# Mutating a nanobody against a ribonuclease P protein

The helical surface at this site posed a problem of mixed chemistry. Hydrophobic and aromatic side chains lay among positive and negative charges, so a binder had to cover greasy patches while accommodating the polar groups beside them. The target was the protein component of ribonuclease P from a Rhodobiaceae bacterium, and the binder was a 113-residue nanobody.

Target sequence: MSSLIKQKNSLDKQQRIERVVKRSDFIRASKTKPIISRGIILQIFKRGNEENPRYGITVTKKIGNAIIRNRIKRRLRHAIKQLLPKYGKSGYDYILIATNEIHNLTWKDILEEIVNALEGTSE

Starting nanobody: DVQLVESGGGLVQPGGSLRLSCAASESIAGIKLLAWYRQGPGEQRELVAVITSKGVTDYADSVKGRFTISRDNAKNMVYLLMSNLRPEDTAVYYCNRSENAPWGQGTQVTVSS

Structure prediction before any mutation:
């Protein structure tokens, strides 16, 4: 980790976690090797800059109706926003993709599976 | 198997505070997620608070702002600081790493005027 990144993290205790909005940025991340965990897939893209970490969430129509998809998005958004200040890196995009198994996960399970994916390890 | 032993419960008046402790039989440093649960009379066990290996916390809406979970990896302890207690917080409190892991005996918290 460069001294600039280290200095920024130590000085910016209220670092903002931003949302990926451009379709092209989602496509870019989809070309990376995915990290597969139970109920989620994580794609990580290094932008190569010092800007805040960003997150994106994909829940396709095969997962459920709009009510179900919005609930899943809210749960994933809450989890990733809580985790990225400690687990995320400046200049990176983190895209979470729900898989069908997510219906079998409790809130705690979702948090744990995202942590497993962010650390690059599986149990 | 990690054994988790809860303590620190008791009888307290509304508005009071308690700190619950959870002592682990083995190192907790490698455990990615630890949690407090509670089970009130005639109720299902519910998740109250979670803490990750790097100290990220989250809480049930009913306790947000009043409860604080923490972990001390050096002492193999997990804590739940409960403040501004309400009668509806009356429950047996458990700590665990997952719902599929063995449960301890819990510690009773009773909030009564």
């Amino acid at each position: 980790m460069s001294s600039l990144i280290k200095q920024k993290n130590s000085l910016d205790k209220q670092q903002r976690i931003e949302r990926v909005v451009k379709r092209s940025d989602f496509i870019r991340a989809s070309k990376t090797k995915p990290i597969i965990s139970r109920g989620i897939i994580l794609q990580i893209f290094k932008r190569g800059n010092e800007e805040n970490p960003r997150y994106g969430i994909t829940v396709t129509k095969k997962i459920g109706n709009a009510i179900i998809r919005n609930r899943i998005k809210r749960r994933l958004r809450h989890a990733i926003k809580q985790l990225l200040p400690k687990y995320g890196k400046s200049g990176y995009d983190y895209i979470l993709i729900a898989t069908n198994e997510i219906h079998n996960l409790t809130w705690k399970d979702i948090l744990e599976e995202i942590v497993n994916a962010l650390e690059g390890t599986s149990e | 198997d990690v054994q988790l032993v809860e303590s620190g419960g008791g009888l307290v008046q509304p508005g009071g505070s308690l700190r619950l402790s959870c002592a682990a039989s083995e190192s907790i440093a490698g455990i990615k997620l630890l949690a407090w649960y509670r089970q009130g009379p005639g109720e299902q066990r519910e998740l109250v608070a979670v803490i990750t290996s790097k100290g990220v916390t989250d809480y049930a809406d009913s306790v947000k702002g009043r409860f604080t979970i923490s972990r001390d990896n050096a002492k193999n302890m997990v804590y739940l600081l409960m403040s501004n207690l309400r009668p509806e917080d009356t429950a047996v409190y458990y700590c665990n790493r997952s719902e599929n892991a063995p449960w301890g005996q819990g510690t009773q918290v009773t909030v009564s005027s």

All structures and binding outcomes here came from computational prediction, and none was measured experimentally. Residues are numbered sequentially along each chain, without an antibody numbering scheme.

At the start, the binder's first complementarity-determining region (CDR1) lay against target Lys108, Glu112, Val115 and Glu119. CDR2 reached across target His78, Gln82, Leu83, Lys86 and Tyr87, while CDR3 supplied a backbone hydrogen bond from Arg97 to target Lys108. Each mutation below was made in the nanobody and judged against the working design, the best one found up to that point.

## Design 1: Lys32Thr

The binder bearing Lys32Thr was predicted to hold the target far less well than the starting design. In CDR1, Lys32 had rested on target Val115, formed a salt bridge with Glu119 and hydrogen-bonded to Thr121. No reliable complex emerged with threonine, which probably lacked the reach and charge to replace lysine.

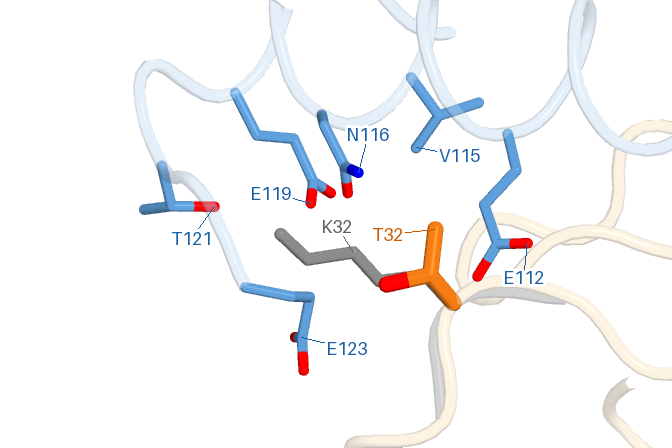
Lys32Thr overlaid on the earlier pose near target Val115, Glu119 and Thr121, with the old side chain gray, the new one orange and target residues blue. These views use one predicted model apiece and draw its polar contacts as dashes; some don't hold up in repeat predictions, and the text doesn't count them.

## Design 2: Lys54Met

Introduced into CDR2, Lys54Met improved the predicted affinity. Like lysine, methionine lay against target Lys86 and Tyr87 and made a backbone hydrogen bond to Tyr87. Elsewhere, binder Asp58 gained a hydrogen bond to target Trp107. Removing a positive charge beside Lys86 may have helped in this background. This became the working design.

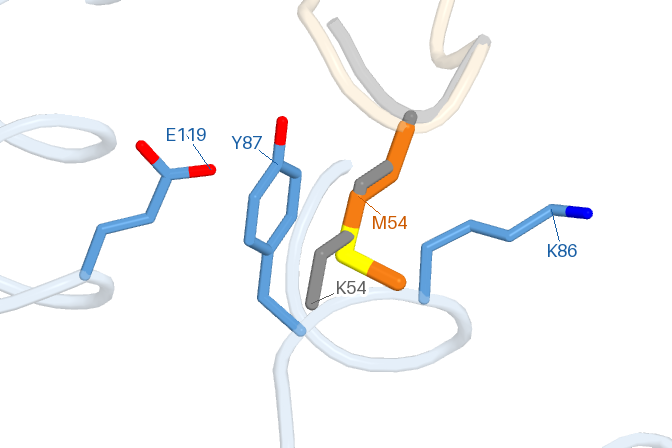
Lys54Met beside target Lys86 and Tyr87.

## Design 3: Lys32Arg

For Lys32Arg, predicted binding fell sharply. Lysine had contacted target Val115 and Asn116 and paired with Glu119, whereas the arginine variant could not be docked with confidence. The positive charge was retained, so charge alone did not explain the result.

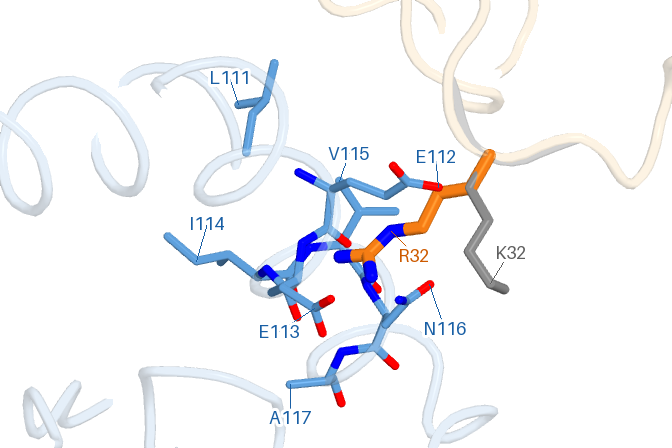
Lys32Arg overlaid on the earlier pose near target Glu112, Val115 and Asn116.

## Design 4: Ser98Thr

The Ser98Thr substitution greatly reduced computed affinity. Ser98, in CDR3, had only grazed target Lys108, and threonine made no persistent contact. So small a change in contacts did not account for the loss, although the branched side chain may have disturbed the loop next to binder Arg97.

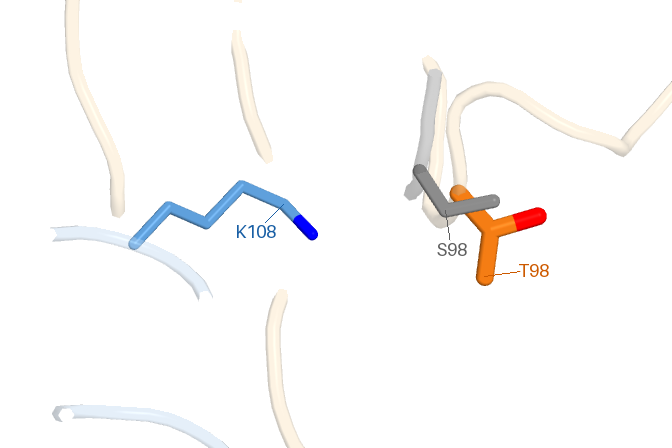
Ser98Thr near target Lys108.

## Design 5: Ala35Gln + Met54Phe + Asp58Tyr

Grafting Ala35Gln + Met54Phe + Asp58Tyr onto the working design greatly loosened its modelled grip, leaving no dependable pose. Ala35 had touched target Lys108, Met54 had lain on Lys86 and Tyr87, and Asp58 had hydrogen-bonded to His78 and Trp107. Every replacement was larger, so crowding was plausible, but no single mutation could be blamed.

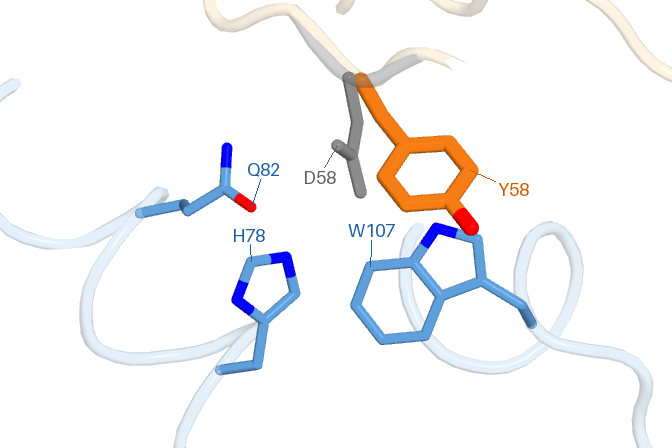
Asp58Tyr overlaid on the earlier pose near target His78, Gln82 and Trp107.

## Design 6: Lys32Gly

According to the prediction, Lys32Gly likely diminished binding severely, and the complex became uncertain. Glycine has no side chain to cover target Val115 and Asn116 or to pair with Glu119. Together with the threonine result, this suggested that a short, neutral residue was insufficient here.

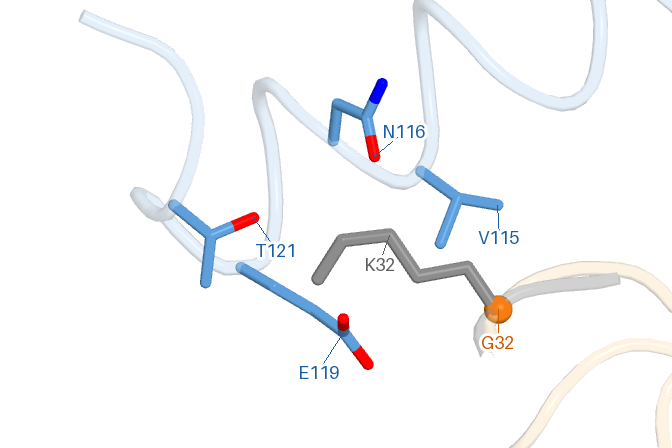
Lys32Gly overlaid on the earlier pose near target Val115, Asn116 and Glu119.

## Design 7: Val50Glu

The binder bearing Val50Glu was expected to adhere far more weakly than the working design, and it found no convincing pose. Val50, in CDR2, had packed against target Lys108. Glutamate might seem a natural partner for lysine, but lysine also offers a hydrocarbon stem. Covering that stem with a carboxylate would probably have cost too much in lost hydration.

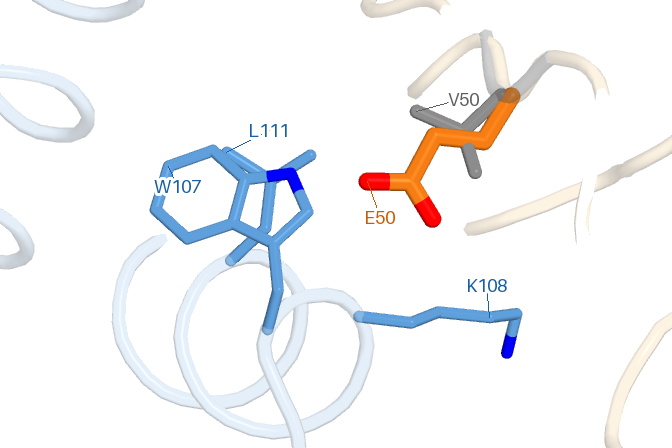
Val50Glu overlaid on the earlier pose near target Trp107, Lys108 and Leu111.

## Design 8: Leu33Trp

Placed in CDR1, Leu33Trp badly compromised the predicted affinity. Leucine had nestled among target Lys108, Leu111, Glu112 and Val115, but the tryptophan variant had no trustworthy placement. Although also hydrophobic, the rigid indole ring was probably too large for this space.

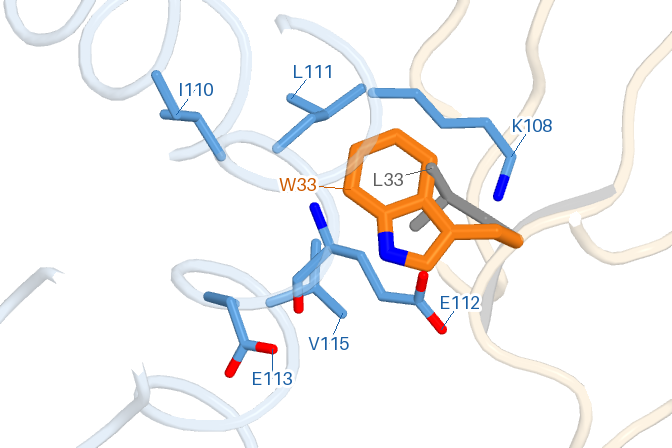
Leu33Trp overlaid on the earlier pose near target Lys108, Leu111, Glu112 and Val115.

## Design 9: Met54Lys + Gly55Glu + Asn100Thr

With Met54Lys + Gly55Glu + Asn100Thr, predicted binding rose. The restored lysine kept methionine's packing on target Lys86 and Tyr87 and its backbone hydrogen bond to Tyr87. Neither position 55 in CDR2 nor position 100 in CDR3 touched the target consistently, before or after.

The contacts therefore left the gain unexplained. Glu55 may have offset nearby positive charge, but its effect was not isolated. Methionine was evidently dispensable, and all three mutations passed into the working design.

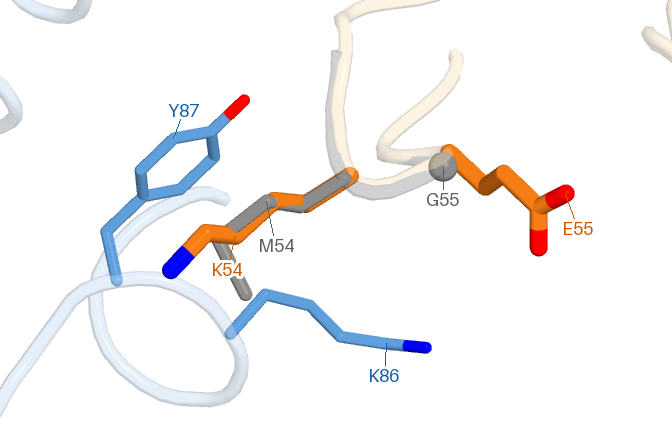
Met54Lys and Gly55Glu near target Lys86 and Tyr87.

## Design 10: Lys32Arg

In this new background, the Lys32Arg substitution was roughly neutral for computed affinity. Arginine kept lysine's packing on target Val115, Asn116 and Glu119, and added a hydrogen bond to Asn116 and salt bridges with Glu119 and Glu123. These brought no clear advantage, perhaps because exposed polar groups already interact well with water. Lys32 was retained. The contrast with design 3 showed that a mutation's predicted effect could depend on the surrounding sequence.

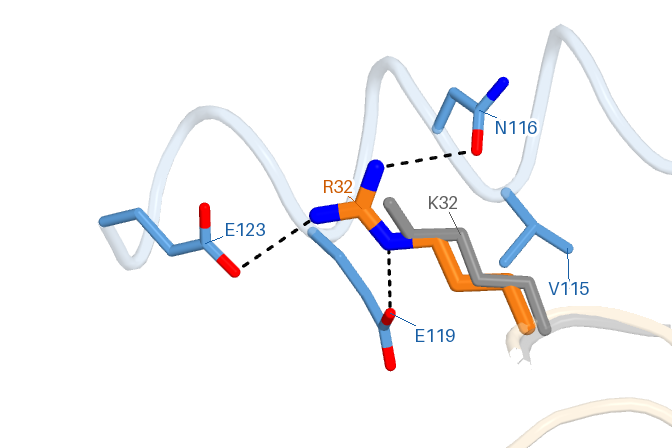
Lys32Arg beside target Val115, Asn116, Glu119 and Glu123.

## Design 11: Ser53Gln + Val56Trp + Ser98Trp

Adding Ser53Gln + Val56Trp + Ser98Trp to the working design markedly weakened its predicted hold, and no credible complex remained. In CDR2, Ser53 had hydrogen-bonded to target Tyr87 and Glu119, while Val56 had fitted against Gln82, Leu83, Lys86 and Tyr87. Ser98 had merely brushed Lys108. The added bulk may have pushed the surfaces apart, though the individual effects were inseparable.

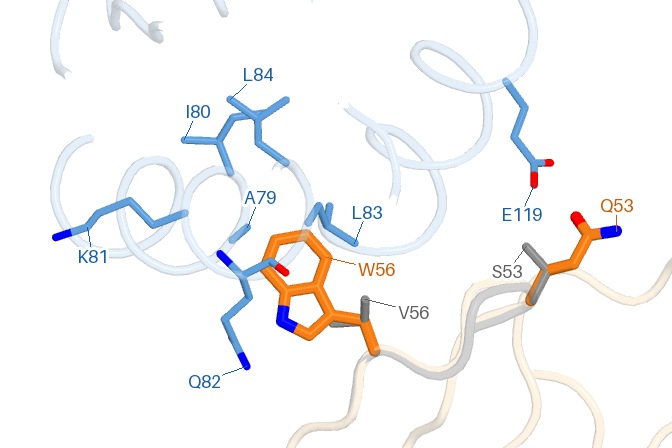
Val56Trp and Ser53Gln overlaid on the earlier pose near target Gln82, Leu83 and Glu119.

## Design 12: Leu33Glu + Thr57Val + Ser98Asn

The calculation indicated that Leu33Glu + Thr57Val + Ser98Asn likely cut binding drastically, and the pose was unresolved. Leu33 had packed on target Lys108, Leu111 and Glu112, Thr57 in CDR2 had made a backbone hydrogen bond to Gln82, and Ser98 had skimmed Lys108. A carboxylate beside Leu111 and Glu112 was a plausible liability, but either accompanying mutation could have contributed.

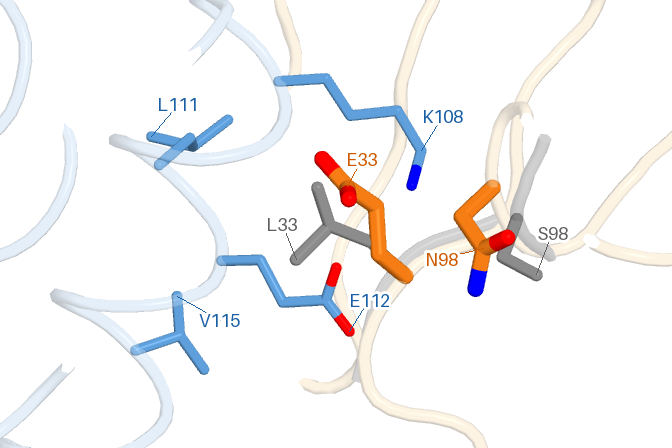
Leu33Glu and Ser98Asn overlaid on the earlier pose near target Lys108, Leu111 and Glu112.

## Design 13: Ser53Met

The binder bearing Ser53Met was predicted to bind much more poorly than the working design. Serine's hydrogen bonds to target Tyr87 and Glu119 gave way to glancing contacts. Binder Leu47 and Val50 gained packing on target Trp107, but binder Lys32 lost Val115 and Asn116, and Leu33 lost Leu111. The longer, nonpolar side chain appeared to have shifted the nanobody at the expense of CDR1.

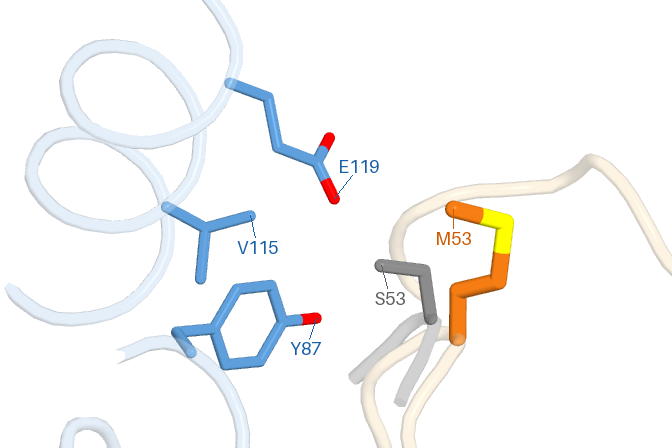
Ser53Met near target Tyr87, Val115 and Glu119.

## Design 14: Leu33Arg

Once introduced, Leu33Arg left the computed affinity severely compromised and the binding geometry uncertain. Leucine had contacted target Lys108, Leu111 and Glu112. Arginine could in principle have paired with Glu112, but it also brought bulk and charge close to Leu111 and Lys108. As with tryptophan, the result suggested a need for a compact hydrophobic residue.

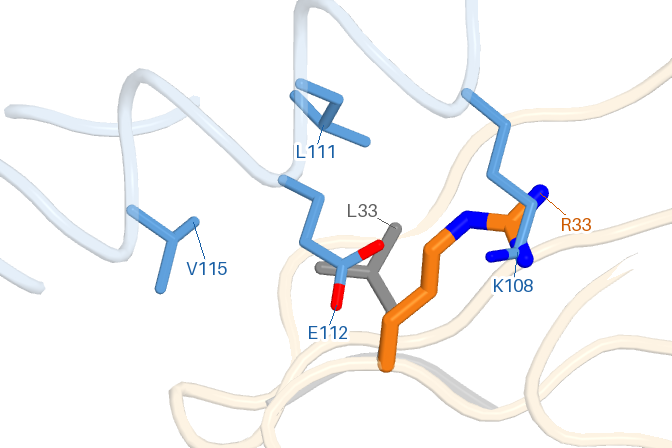
Leu33Arg overlaid on the earlier pose near target Lys108, Leu111 and Glu112.

## Design 15: Ser53Asp

For Ser53Asp, predicted binding went up. Aspartate kept a hydrogen bond to target Tyr87, but lost serine's backbone bond to that residue and its bond to Glu119. It also placed a negative charge near Glu119, so the contacts did not readily explain the gain. A carboxylate may have been a better acceptor for the tyrosine hydroxyl, with binder Lys32 tempering the repulsion. This became the working design.

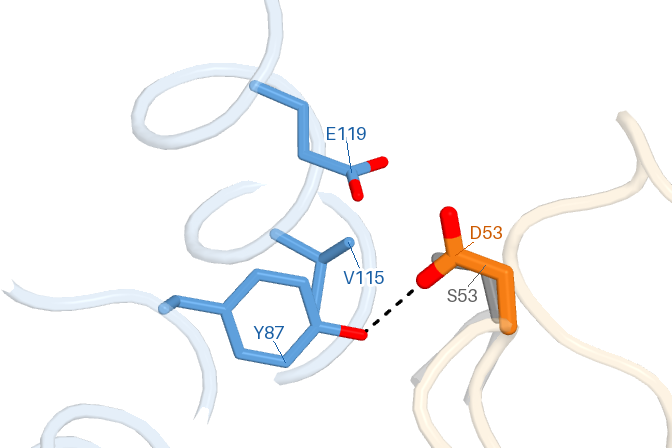
Ser53Asp beside target Tyr87, Val115 and Glu119.

## Design 16: Thr52His + Lys54Phe + Val56Leu

The Thr52His + Lys54Phe + Val56Leu substitutions reduced modelled affinity steeply and yielded no reliable pose. In CDR2, Thr52 had hydrogen-bonded to target Tyr87, Lys54 had rested on Lys86 and Tyr87, and Val56 had packed on Gln82, Leu83 and Lys86. Two rings and a longer aliphatic chain may together have overfilled this closely fitted region.

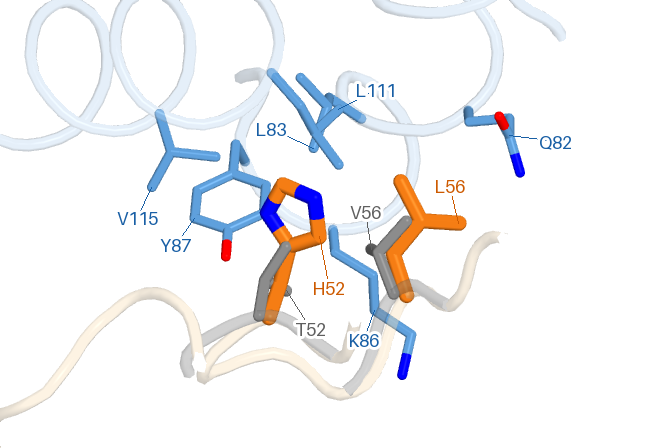
Val56Leu and Thr52His overlaid on the earlier pose near target Gln82, Leu83, Lys86 and Tyr87.

## Design 17: Thr52Val + Asp53Asn + Asp58Tyr

Grafting Thr52Val + Asp53Asn + Asp58Tyr onto the working design greatly slackened its predicted grip, and no placement was convincing. Thr52 and Asp53 had hydrogen-bonded to target Tyr87, and Asp58 to Trp107. Valine removed a hydroxyl, asparagine a charge, and tyrosine exchanged a carboxylate for a large ring. The polar network was probably disrupted, though the responsible mutation remained unknown.

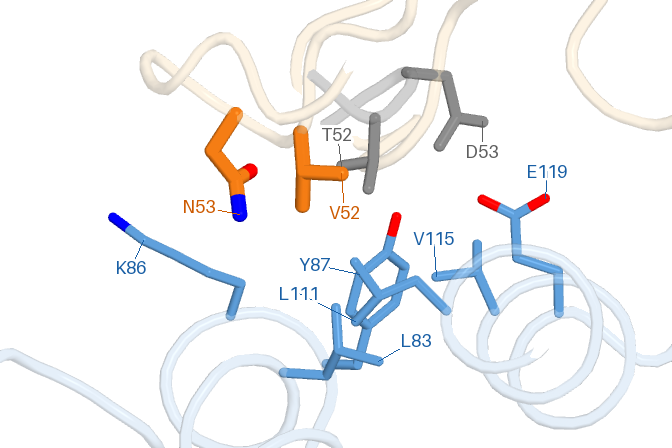
Thr52Val and Asp53Asn overlaid on the earlier pose near target Tyr87, Val115 and Glu119.

## The final design

Design 15 was the best overall, with a confidently modelled interface and far better predicted binding than the start. It differed from the starting nanobody by Ser53Asp + Gly55Glu + Asn100Thr.

Final nanobody: DVQLVESGGGLVQPGGSLRLSCAASESIAGIKLLAWYRQGPGEQRELVAVITDKEVTDYADSVKGRFTISRDNAKNMVYLLMSNLRPEDTAVYYCNRSETAPWGQGTQVTVSS

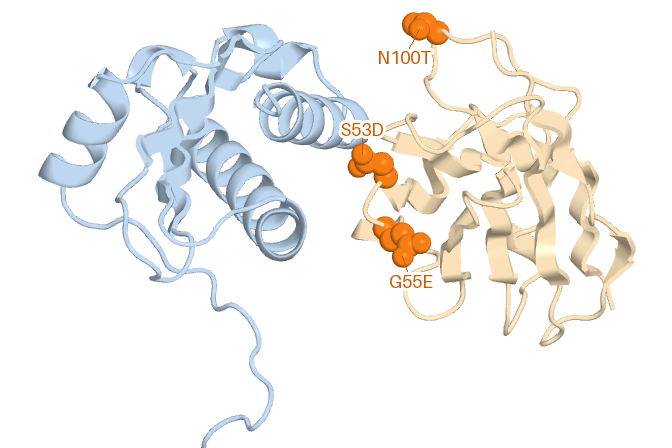
The final complex, with the target pale blue, the binder pale orange and the side chains that differ from the start shown as orange spheres.

## What the target asked of a binder

In CDR1, the predictions favored a long, positive side chain at position 32, spanning target Val115 to reach Glu119. Lysine served throughout, whereas arginine was tolerated in only one background. They also favored compact hydrophobic residues around target Lys108 and Leu111, supplied by binder Leu33 and Val50.

In CDR2, the preferred arrangement gave target Tyr87 small hydrogen-bonding partners at positions 52 and 53, with aspartate the best tested at 53. Position 54 accepted a flexible lysine or methionine. Val56 covered target Leu83, Asp58 bonded to Trp107, and the backbones of Thr57 and Arg97 engaged Gln82 and Lys108. Positions 52, 56, 57 and 58 were changed only in combinations, so their individual requirements remained uncertain, as did the contributions of Glu55 and Thr100.

The predictions disfavored short neutral residues at 32, tryptophan or arginine at 33, glutamate at 50, methionine at 53 and even threonine at 98. Overall, they favored modest side chains that preserved the close fit over added bulk or charges placed on hydrophobic contacts.